Target, Ribonuclease 3 from Bacillota (possibly one domain of it): MRLKGGQFKLSCKEAVELLEALGWPVQNEALYQEALTHSSYAYEQESLGSNERLEFLGDAVLELVISEYFFKAFLHDSEGKLSLMRHNVVNEKSLAQIAREINLGTYLKLGKGEMQSGGAEKSSVLADALEALIGALFLDLGYQAASSLIIALFKPILAAVERGDIPLLDYKTMLQETCQSRIGKNPVYRITAEFGPPHDKTFQAVVKLDNKVIGTGMGKSKKDAEQSAAQAAWESLEF
Starting binder, a nanobody: DVQLQASGGGSVQAGGSLRLSCVASQNISNAITLGWYRQVPGSQRERVALIMGDYIDYAGSVEGRFTISRDNAKNSIYLQMNNLKPEDSAVYYCRAYSGKEYWGQGTQVTVSS

In silico complex, binder last:
């Protein structure tokens, strides 16, 4: 007899099966069961154990691991370039791609509505679950083991970024998209100063939001100065 | 599909050594997990060693005696088995995982006392 009370789909694989498929060493299985429990399922079961807190932790762990990797791999690149490379790795599209590669959706516990709307295939759901797994991995095994396993899992995307196959986003574009999505407004740039002889000028730019300066930058062209200002704004804004 | 061909098994006296090899039909450099498993008839298959990136893990029963390695240029996985014991007698299987699971056909290791 199958479970009654609305459990009509039994194709959801157990967390232990994922861990065995990956070959991950496991000390506390409950962490991974929680990581694979979407809030929609927890809500329908009136449970307090969903993956949102693990996702929160996992986001920080992933960012640190990838930052450390690039810091060590690209000794001569600027902080700005390292940040762009990290952004090309640590994003919803990349996380969802990795999640699909390991068939993560087949292990997710989703509520009926979320499952019927294709939640197991949604990029946001998959990315969040992968971050939650990373949080669980960190809590279970500590940083060194988690770091090694994360780098192995992300190897194809890391290799692509290292080869230059993934276009780097620029800070002006990133700032504009963020400002538009959060407050519905566009940043405005202004060149505020120029220095040096005509063939070797340095420019100073500001970027404003609602007529308030949110970043200042310098560059050898007006475009470079504006990108530098956008970078300063991006790095200082709390969204 | 990836095909895995395991070899290097045989009979050896306790305390002896063997080196298992597993050659893949396709590039394994991007495999998520590579490993060796073993099975005694009537028992479940157990993991002996794994590689996931730079992370390597061994079963407690073989730690310090077995060494897993890989050679991506040769699409090969190895298991160096030293100080063999009768308890190590089993069929040894290599495994590769890349979202789908691939197994070698197995190679017999027999350790006599």
């Amino acid at each position: 007899m199958r479970l009654k009370g609305g459990q009509f789909k039994l194709s959801c694989k157990e967390a232990v099966e994922l861990l065995e498929a990956l070959g991950w060493p496991v000390q506390n299985e409950a962490l991974y069961q929680e990581a694979l429990t979407h809030s929609s399922y927890a809500y329908e079961q009136e449970s307090l154990g969903s993956n949102e807190r693990l996702e929160f932790l996992g986001d920080a762990v992933l960012e640190l691991v990838i930052s450390e990797y690039f810091f060590k791999a690209f000794l001569h690149d600027s902080e700005g370039k390292l940040s762009l490379m990290r952004h090309n790795v640590v994003n919803e599209k990349s996380l969802a791609q990795i999640a699909r590669e390991i068939n993560l959706g087949t292990y997710l516990k989703l509520g009926k509505g979320e499952m019927q709307s294709g939640g197991a295939e949604k990029s946001s759901v998959l990315a969040d679950a992968l971050e939650a797994l990373i949080g669980a991995l960190f809590l279970d095994l500590g940083y060194q083991a988690a770091s090694s396993l994360i780098i192995a899992l992300f190897k194809p995307i890391l290799a692509a970024v290292e080869r230059g196959d993934i276009p780097l986003l620029d800070y002006k574009t990133m700032l504009q998209e963020t400002c538009q999505s959060r407050i519905g407004k566009n940043p405005v740039y202004r060149i505020t100063a120029e220095f040096g002889p005509p063939h070797d000028k340095t420019f100073q730019a500001v970027v404003k939001l609602d007529n308030k300066v949110i970043g200042t930058g310098m560059g050898k062209s007006k475009k470079d100065a504006e990108q530098s200002a956008a970078q300063a704004a991006w790095e200082s804004l709390e969204f | 599909d990836v095909q895995l061909q395991a070899s290097g098994g045989g009979s050896v006296q306790a305390g002896g050594s063997l080196r298992l090899s597993c050659v893949a039909s396709q590039n394994i450099s991007n495999a998520i997990t590579l490993g060796w498993y073993r099975q005694v008839p009537g028992s479940q298959r157990e993991r002996v060693a794994l590689i996931m990136g730079d992370y390597i893990d061994y079963a407690g029963s073989v730690e310090g005696r077995f060494t897993i390695s890989r050679d991506n240029a040769k699409n090969s996985i190895y298991l160096q088995m030293n100080n063999l014991k009768p308890e190590d007698s089993a069929v040894y299987y290599c495994r590769a995982y890349s979202g789908k699971e691939y197994w070698g056909q197995g190679t017999q290791v027999t350790v006599s006392s």

Residues in both chains are numbered sequentially from the first one shown, not by an antibody scheme. Ribonuclease 3 enzymes cut double-stranded RNA. The site on this one was mostly greasy: target helix residues L22, I102, L141, A145, L149, A152, L153 and P156, with W24 and P25 in a loop beside them. Around these lay the polar or charged target residues E20, E101, S148 and K155.

The starting nanobody met this surface with all three of its variable loops (CDRs). In CDR1, I32 touched target L153 and T33 hydrogen-bonded to the backbone of L22. In CDR2, L50, M52 and Y55 covered the stretch from G23 to P25 and the helix carrying L149. In CDR3, R95 and Y97 reached A21 and L22, while framework residue R47 bonded to the backbone of G23.

Every structure and every outcome below is a prediction model's reading of the interface; nothing was measured at the bench. Each variant was built on the working design, meaning the best so far, and compared with it.

### M52→V

M52, in CDR2, lay against target residues W24, L149 and A152. The replacement was valine, which is also hydrophobic but shorter and branched.

Predicted affinity was much higher, and the variant became the working design. V52 kept W24 and L149 but gave up A152. Elsewhere, binder T33 gained a hydrogen bond to target W24, while L50 drew back from G23. The compact side chain probably suited this greasy spot better than the longer one.

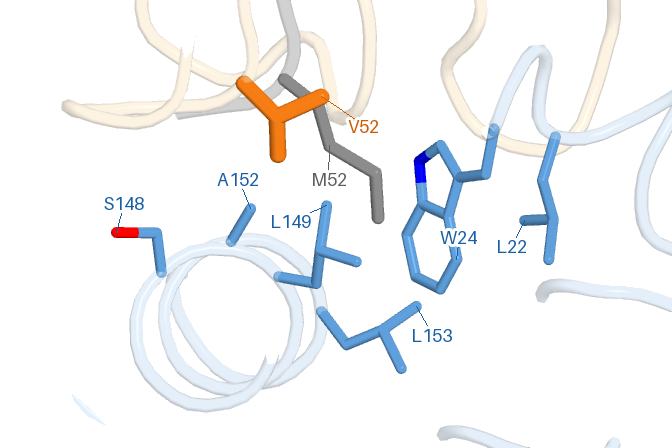
The M52→V replacement in close-up, with the old side chain in gray, the new one in orange and target residues, including W24, L149 and A152, in blue. Here and below, any dashes link polar atoms that lie close in one sampled model; the discussion ignores those that don't recur across predictions.

### I32→Y

I32, in CDR1, rested on target L153. Tyrosine brought an aromatic ring and a hydroxyl to the same position.

This variant ranked far lower, so the working design stood. The model did not settle on a reliable placement, which leaves no new contacts to read. Tyrosine was possibly too bulky for a spot that had held a mid-sized aliphatic side chain.

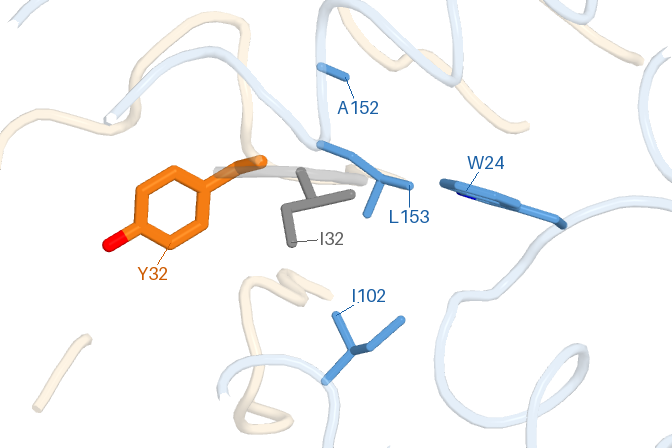
The I32→Y replacement, laid onto the earlier design's pose, near target residues A152 and L153.

### V52→D

The next replacement returned to position 52, where V52 now touched target W24 and L149. Aspartate is close to valine in size but carries a negative charge.

Predicted affinity fell sharply, and V52 was kept. Again the predicted complex was too uncertain to give contacts. A charge facing tryptophan and leucine, with no partner seen there, is the likely problem.

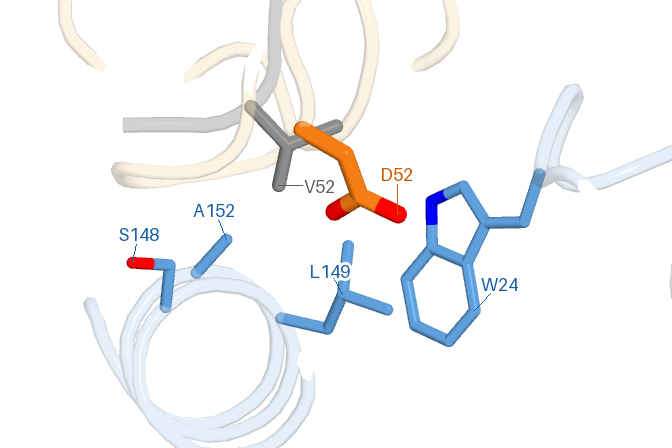
The V52→D replacement, laid onto the earlier design's pose, beside target residues W24, L149 and A152.

### R95→Q

R95, in CDR3, used its side chain to hydrogen-bond to the backbone of target A21. Glutamine can also form hydrogen bonds, but it is shorter and uncharged.

The variant ranked far lower and was dropped, with no dependable pose to compare. Acidic E20 sits next to A21 in the target, so losing the positive charge may have mattered.

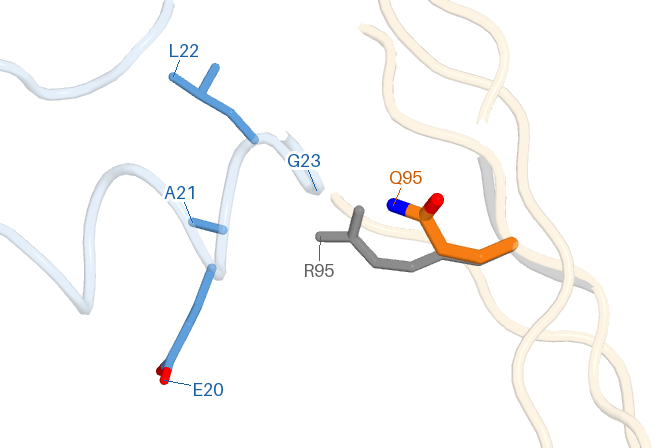
The R95→Q replacement, laid onto the earlier design's pose, near target residues E20, A21 and L22.

### I32→T

Here I32, still against target L153, gave way to threonine, which is smaller and more polar.

Much lower predicted affinity was the result, and I32 stayed. No trustworthy contacts emerged for T32. Threonine offers less greasy surface to a leucine, which is a plausible reason for the fall.

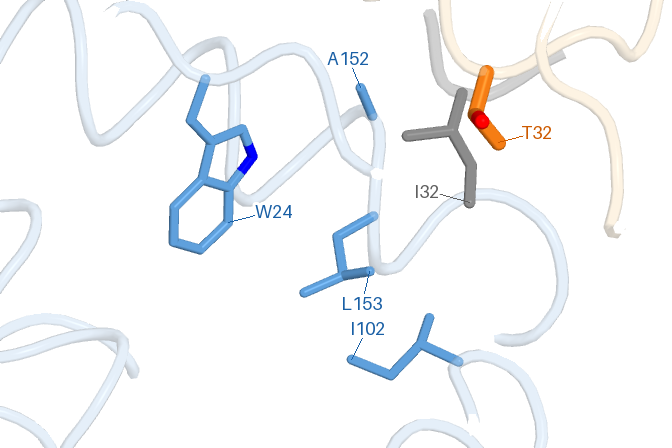
The I32→T replacement in close-up, with target residues A152 and L153.

### S29→K/Y55→M

Two positions changed together. S29, in CDR1, made a hydrogen bond through its own backbone to target K155. Y55, in CDR2, covered target P25, A145, S148 and L149. Lysine replaced the first and methionine the second.

The pair ranked far lower and was not carried forward. K29 kept only a marginal contact with K155, and M55 held A145, S148 and L149 but lost P25. Binder T33 also lost its bond to W24, and R47 its contact with G23. Two positive charges near each other, K29 and K155, may have contributed, but the replacements were not tested separately.

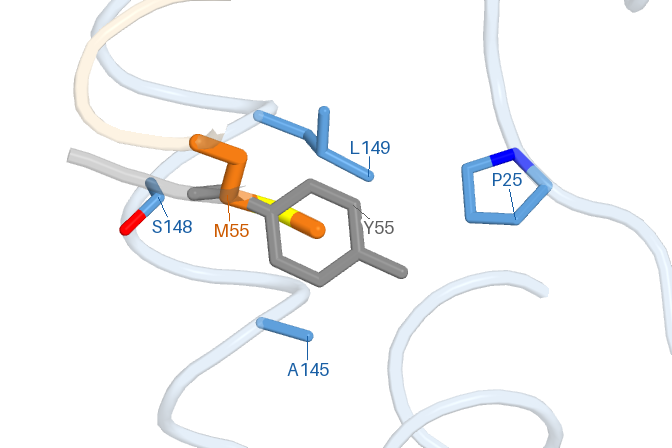
The Y55→M replacement in close-up, with target residues P25, A145, S148 and L149.

### T33→V

T33, in CDR1, hydrogen-bonded to the backbone of target L22, touched L22 itself and bonded to W24. Valine has nearly the same size and shape but no hydroxyl.

Predicted affinity dropped by a large margin, and T33 remained. The model offered no firm pose. Since size barely changed, the missing hydroxyl, and with it the side chain's ability to hydrogen-bond, is the likeliest cause.

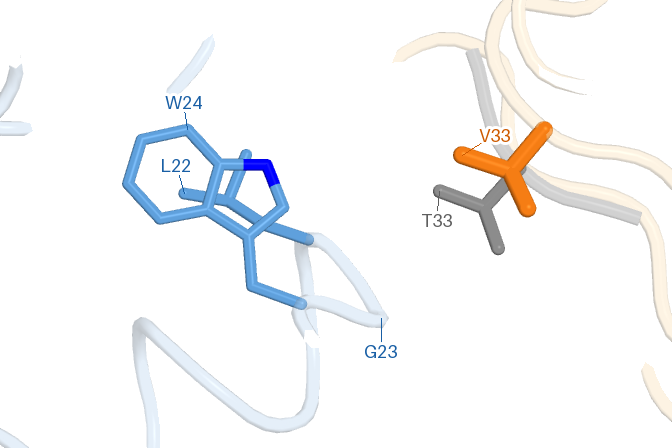
The T33→V replacement in close-up, with target residues L22, G23 and W24.

### L50→I/Y55→N

L50, in CDR2, made only slight contact with target G23, W24 and P25, while Y55 covered P25, A145, S148 and L149. Isoleucine and asparagine took their places.

This double variant ranked far lower, leaving the working design unchanged. Neither new residue was placed with confidence. Asparagine is small and polar, a poor substitute for a ring over a largely greasy patch, though the pair does not show how much each replacement cost.

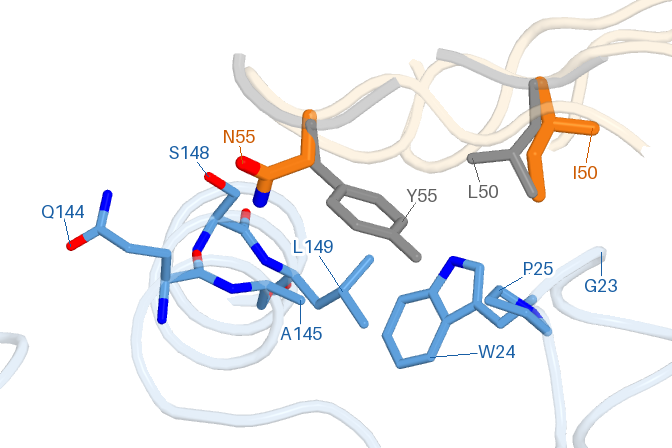
The L50→I and Y55→N replacements, laid onto the earlier design's pose, with target residues including W24, P25, A145 and L149.

### Y97→V

Y97, in CDR3, lay against target A21 and L22. Valine kept some hydrophobic character but removed the ring.

The variant's predicted affinity was far lower, and Y97 was retained. V97 still touched L22 but not A21. Binder R95 now bonded to the backbone of E20, while R47 lost G23 and Y55 lost L149. The smaller side chain probably left part of this surface uncovered.

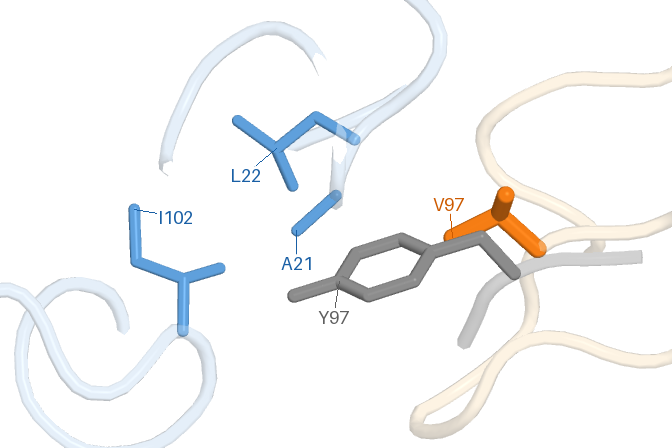
The Y97→V replacement in close-up, with target residues A21, L22 and I102.

### L50→R

This time L50, with its slight contacts to target G23, W24 and P25, was replaced alone, by a long, positively charged arginine.

The variant ranked lower, though the drop was not among the largest, and L50 was kept. R50 formed a salt bridge with target E20 and touched G23. V52 also reached G23, and the backbone of D54 bonded to S148. Against that, T33 lost its bond to W24, R47 lost G23 and Y55 lost A145. The new charge pair apparently did not make up for those losses.

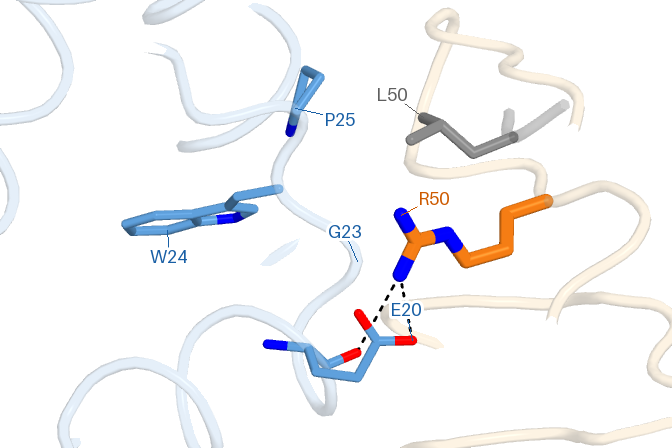
The L50→R replacement in close-up, with target residues E20, G23, W24 and P25.

### Y97→L

Y97, against target A21 and L22, was next replaced by leucine, which is larger than valine but still lacks a ring.

Again the variant ranked far lower, and the working design held. It gave no confident set of contacts. Taken with the valine variant, this suggests that greasiness alone was not enough here and that the aromatic ring counted.

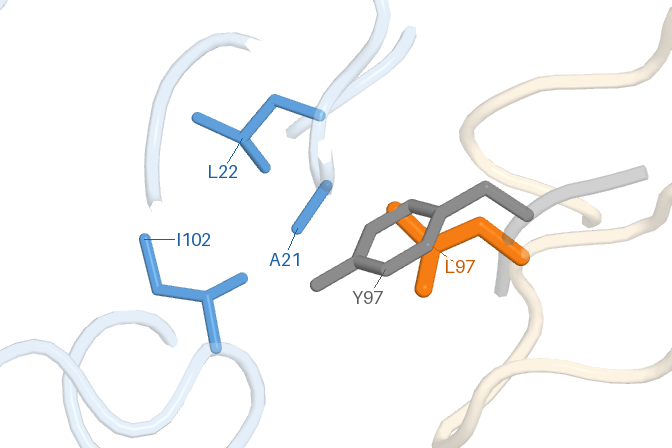
The Y97→L replacement in close-up, with target residues A21, L22 and I102.

### R95→F

R95, bonded to the backbone of target A21, was replaced by phenylalanine, trading a charged side chain for an aromatic one.

Predicted affinity was far lower, so R95 stayed. The binding pose was unclear. Phenylalanine's side chain has neither a charge nor any means of hydrogen bonding, which fits the fall.

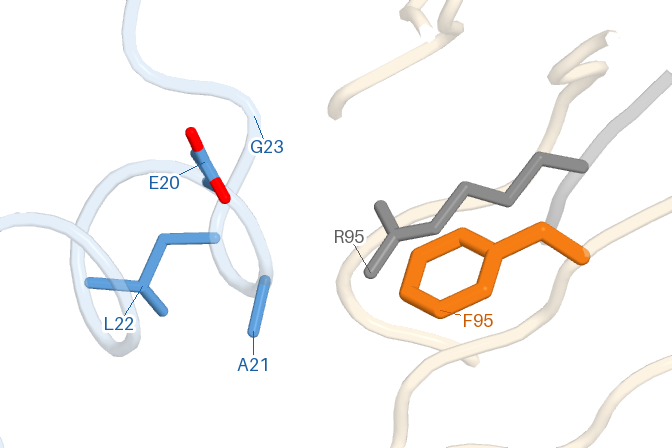
The R95→F replacement in close-up, with target residues E20, A21, L22 and G23.

### I32→W/Y97→E

I32 touched target L153, and Y97 touched A21 and L22. Tryptophan and glutamate replaced them together.

The double variant ranked far lower and was set aside, with neither residue reliably placed. Glutamate put a negative charge near target E20, where repulsion is likely, but the separate effect of tryptophan cannot be told.

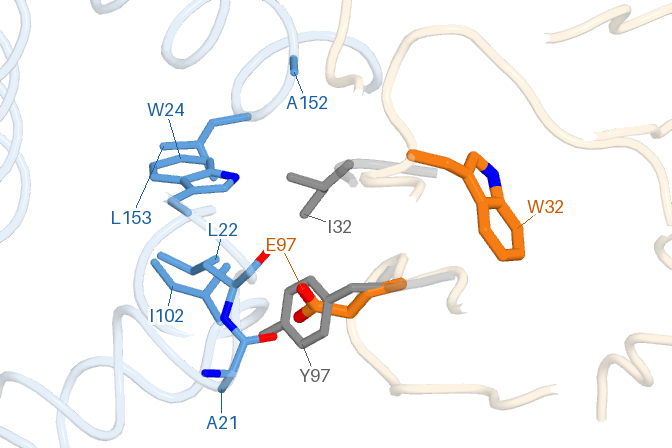
The I32→W and Y97→E replacements, laid onto the earlier design's pose, with target residues including A21, L22 and L153.

### L50→I/R95→Y

Isoleucine replaced L50, which made slight contact with target G23, W24 and P25. Tyrosine replaced R95, which bonded to the backbone of A21.

A large fall in predicted affinity followed, and neither replacement was kept. Y95 still hydrogen-bonded to the backbone of A21, and I50 touched G23. However, T33 lost its bond to W24, R47 lost G23 and Y55 lost S148. Keeping the A21 bond was evidently not sufficient; the lost positive charge may have mattered, but the two replacements were not separated.

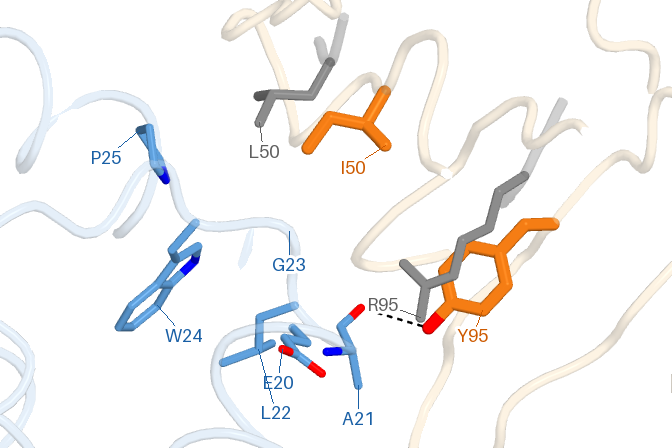
The L50→I and R95→Y replacements in close-up, with target residues including E20, A21, G23 and W24.

### G99→F

G99, in CDR3, had no side chain to offer and made only faint contact with target E101 and N103. Phenylalanine added a large aromatic ring.

The variant ranked higher and became the working design. F99 lay against target E101 and I102. Binder I32 gained A152, R47 gained P25 and L50 gained W24, while T33 lost its bond to W24 and Y55 lost P25 and L149. The ring probably helped by covering greasy surface around I102 that glycine had left open.

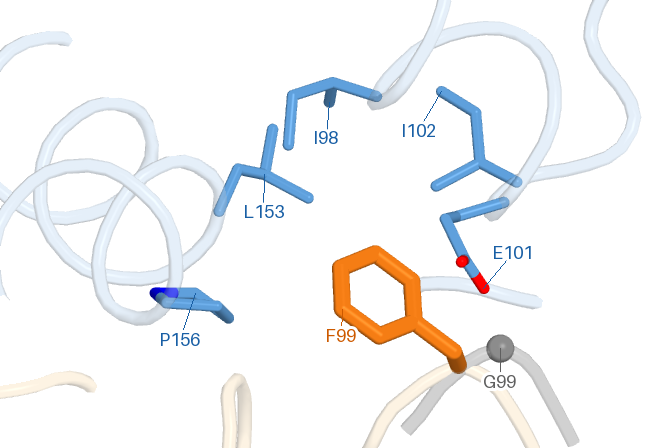
The G99→F replacement in close-up, with target residues E101, I102, L153 and P156.

### L50→M/G53→S

L50 now touched target W24 and P25, and G53, also in CDR2, had no steady contact. Methionine and serine replaced them.

Predicted affinity rose, and the pair was carried forward. M50 kept W24 and P25, and S53 still had no steady contact. T33 regained its bond to W24 and touched G23, and Y55 regained P25. R47 lost P25, and V52 lost W24 and S148. Methionine's flexible, greasy side chain may have suited the tryptophan and proline, but a share for serine cannot be ruled out.

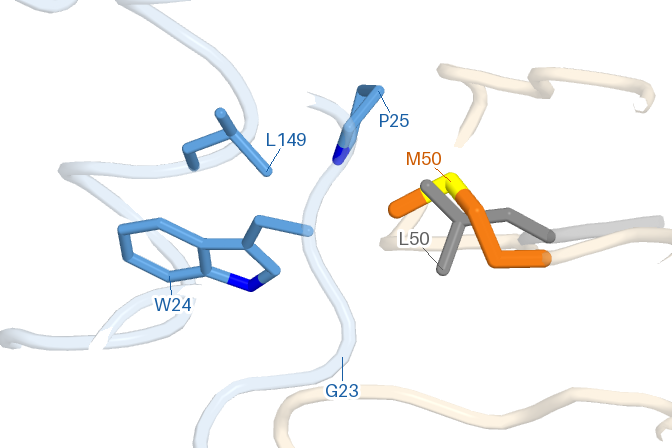
The L50→M replacement in close-up, with target residues G23, W24, P25 and L149.

### The best design

The best design overall carried M52→V, G99→F, L50→M and G53→S, and it ranked far higher than the starting nanobody: DVQLQASGGGSVQAGGSLRLSCVASQNISNAITLGWYRQVPGSQRERVAMIVSDYIDYAGSVEGRFTISRDNAKNSIYLQMNNLKPEDSAVYYCRAYSFKEYWGQGTQVTVSS

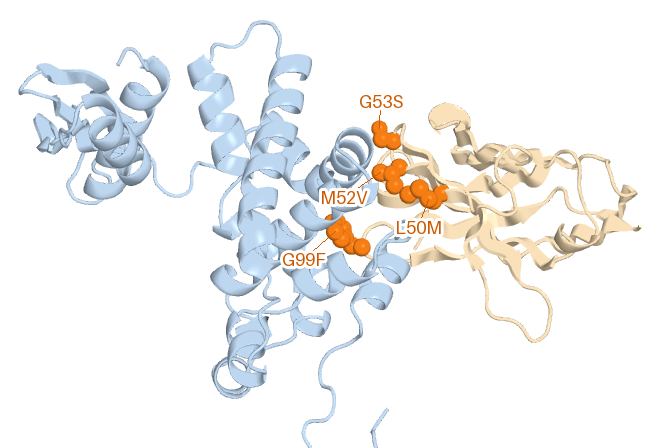
The whole final complex, with the target in pale blue, the binder in pale orange and the side chains that differ from the start as orange spheres.

### What this target wants from a binder

The predictions favor a greasy CDR2 against target W24, P25 and L149. Position 52 did best with compact, hydrophobic valine and poorly with a charge. At position 50, methionine was part of an improvement and arginine did worse, even with a salt bridge to E20. Tyrosine at 55 was the best residue tried, although both of its replacements were tested alongside others.

In CDR1, position 32 favored isoleucine: tyrosine and threonine each failed alone, and tryptophan failed in a pair. Position 33 favored threonine, whose hydroxyl can hydrogen-bond to the backbone of L22 and to W24.

In CDR3, the predictions favor arginine at 95, since glutamine and phenylalanine each ranked far lower, as did tyrosine in a pair. They favor tyrosine at 97 over valine or leucine, and a large aromatic at 99, where phenylalanine reached I102, L153 and P156 in the final design.

What to avoid, on this evidence, is negative charge facing the greasy patch, loss of the hydroxyl at 33, and loss of the positive charge at 95. A single new contact is also a weak guide: some variants gained or kept a polar bond and still ranked lower.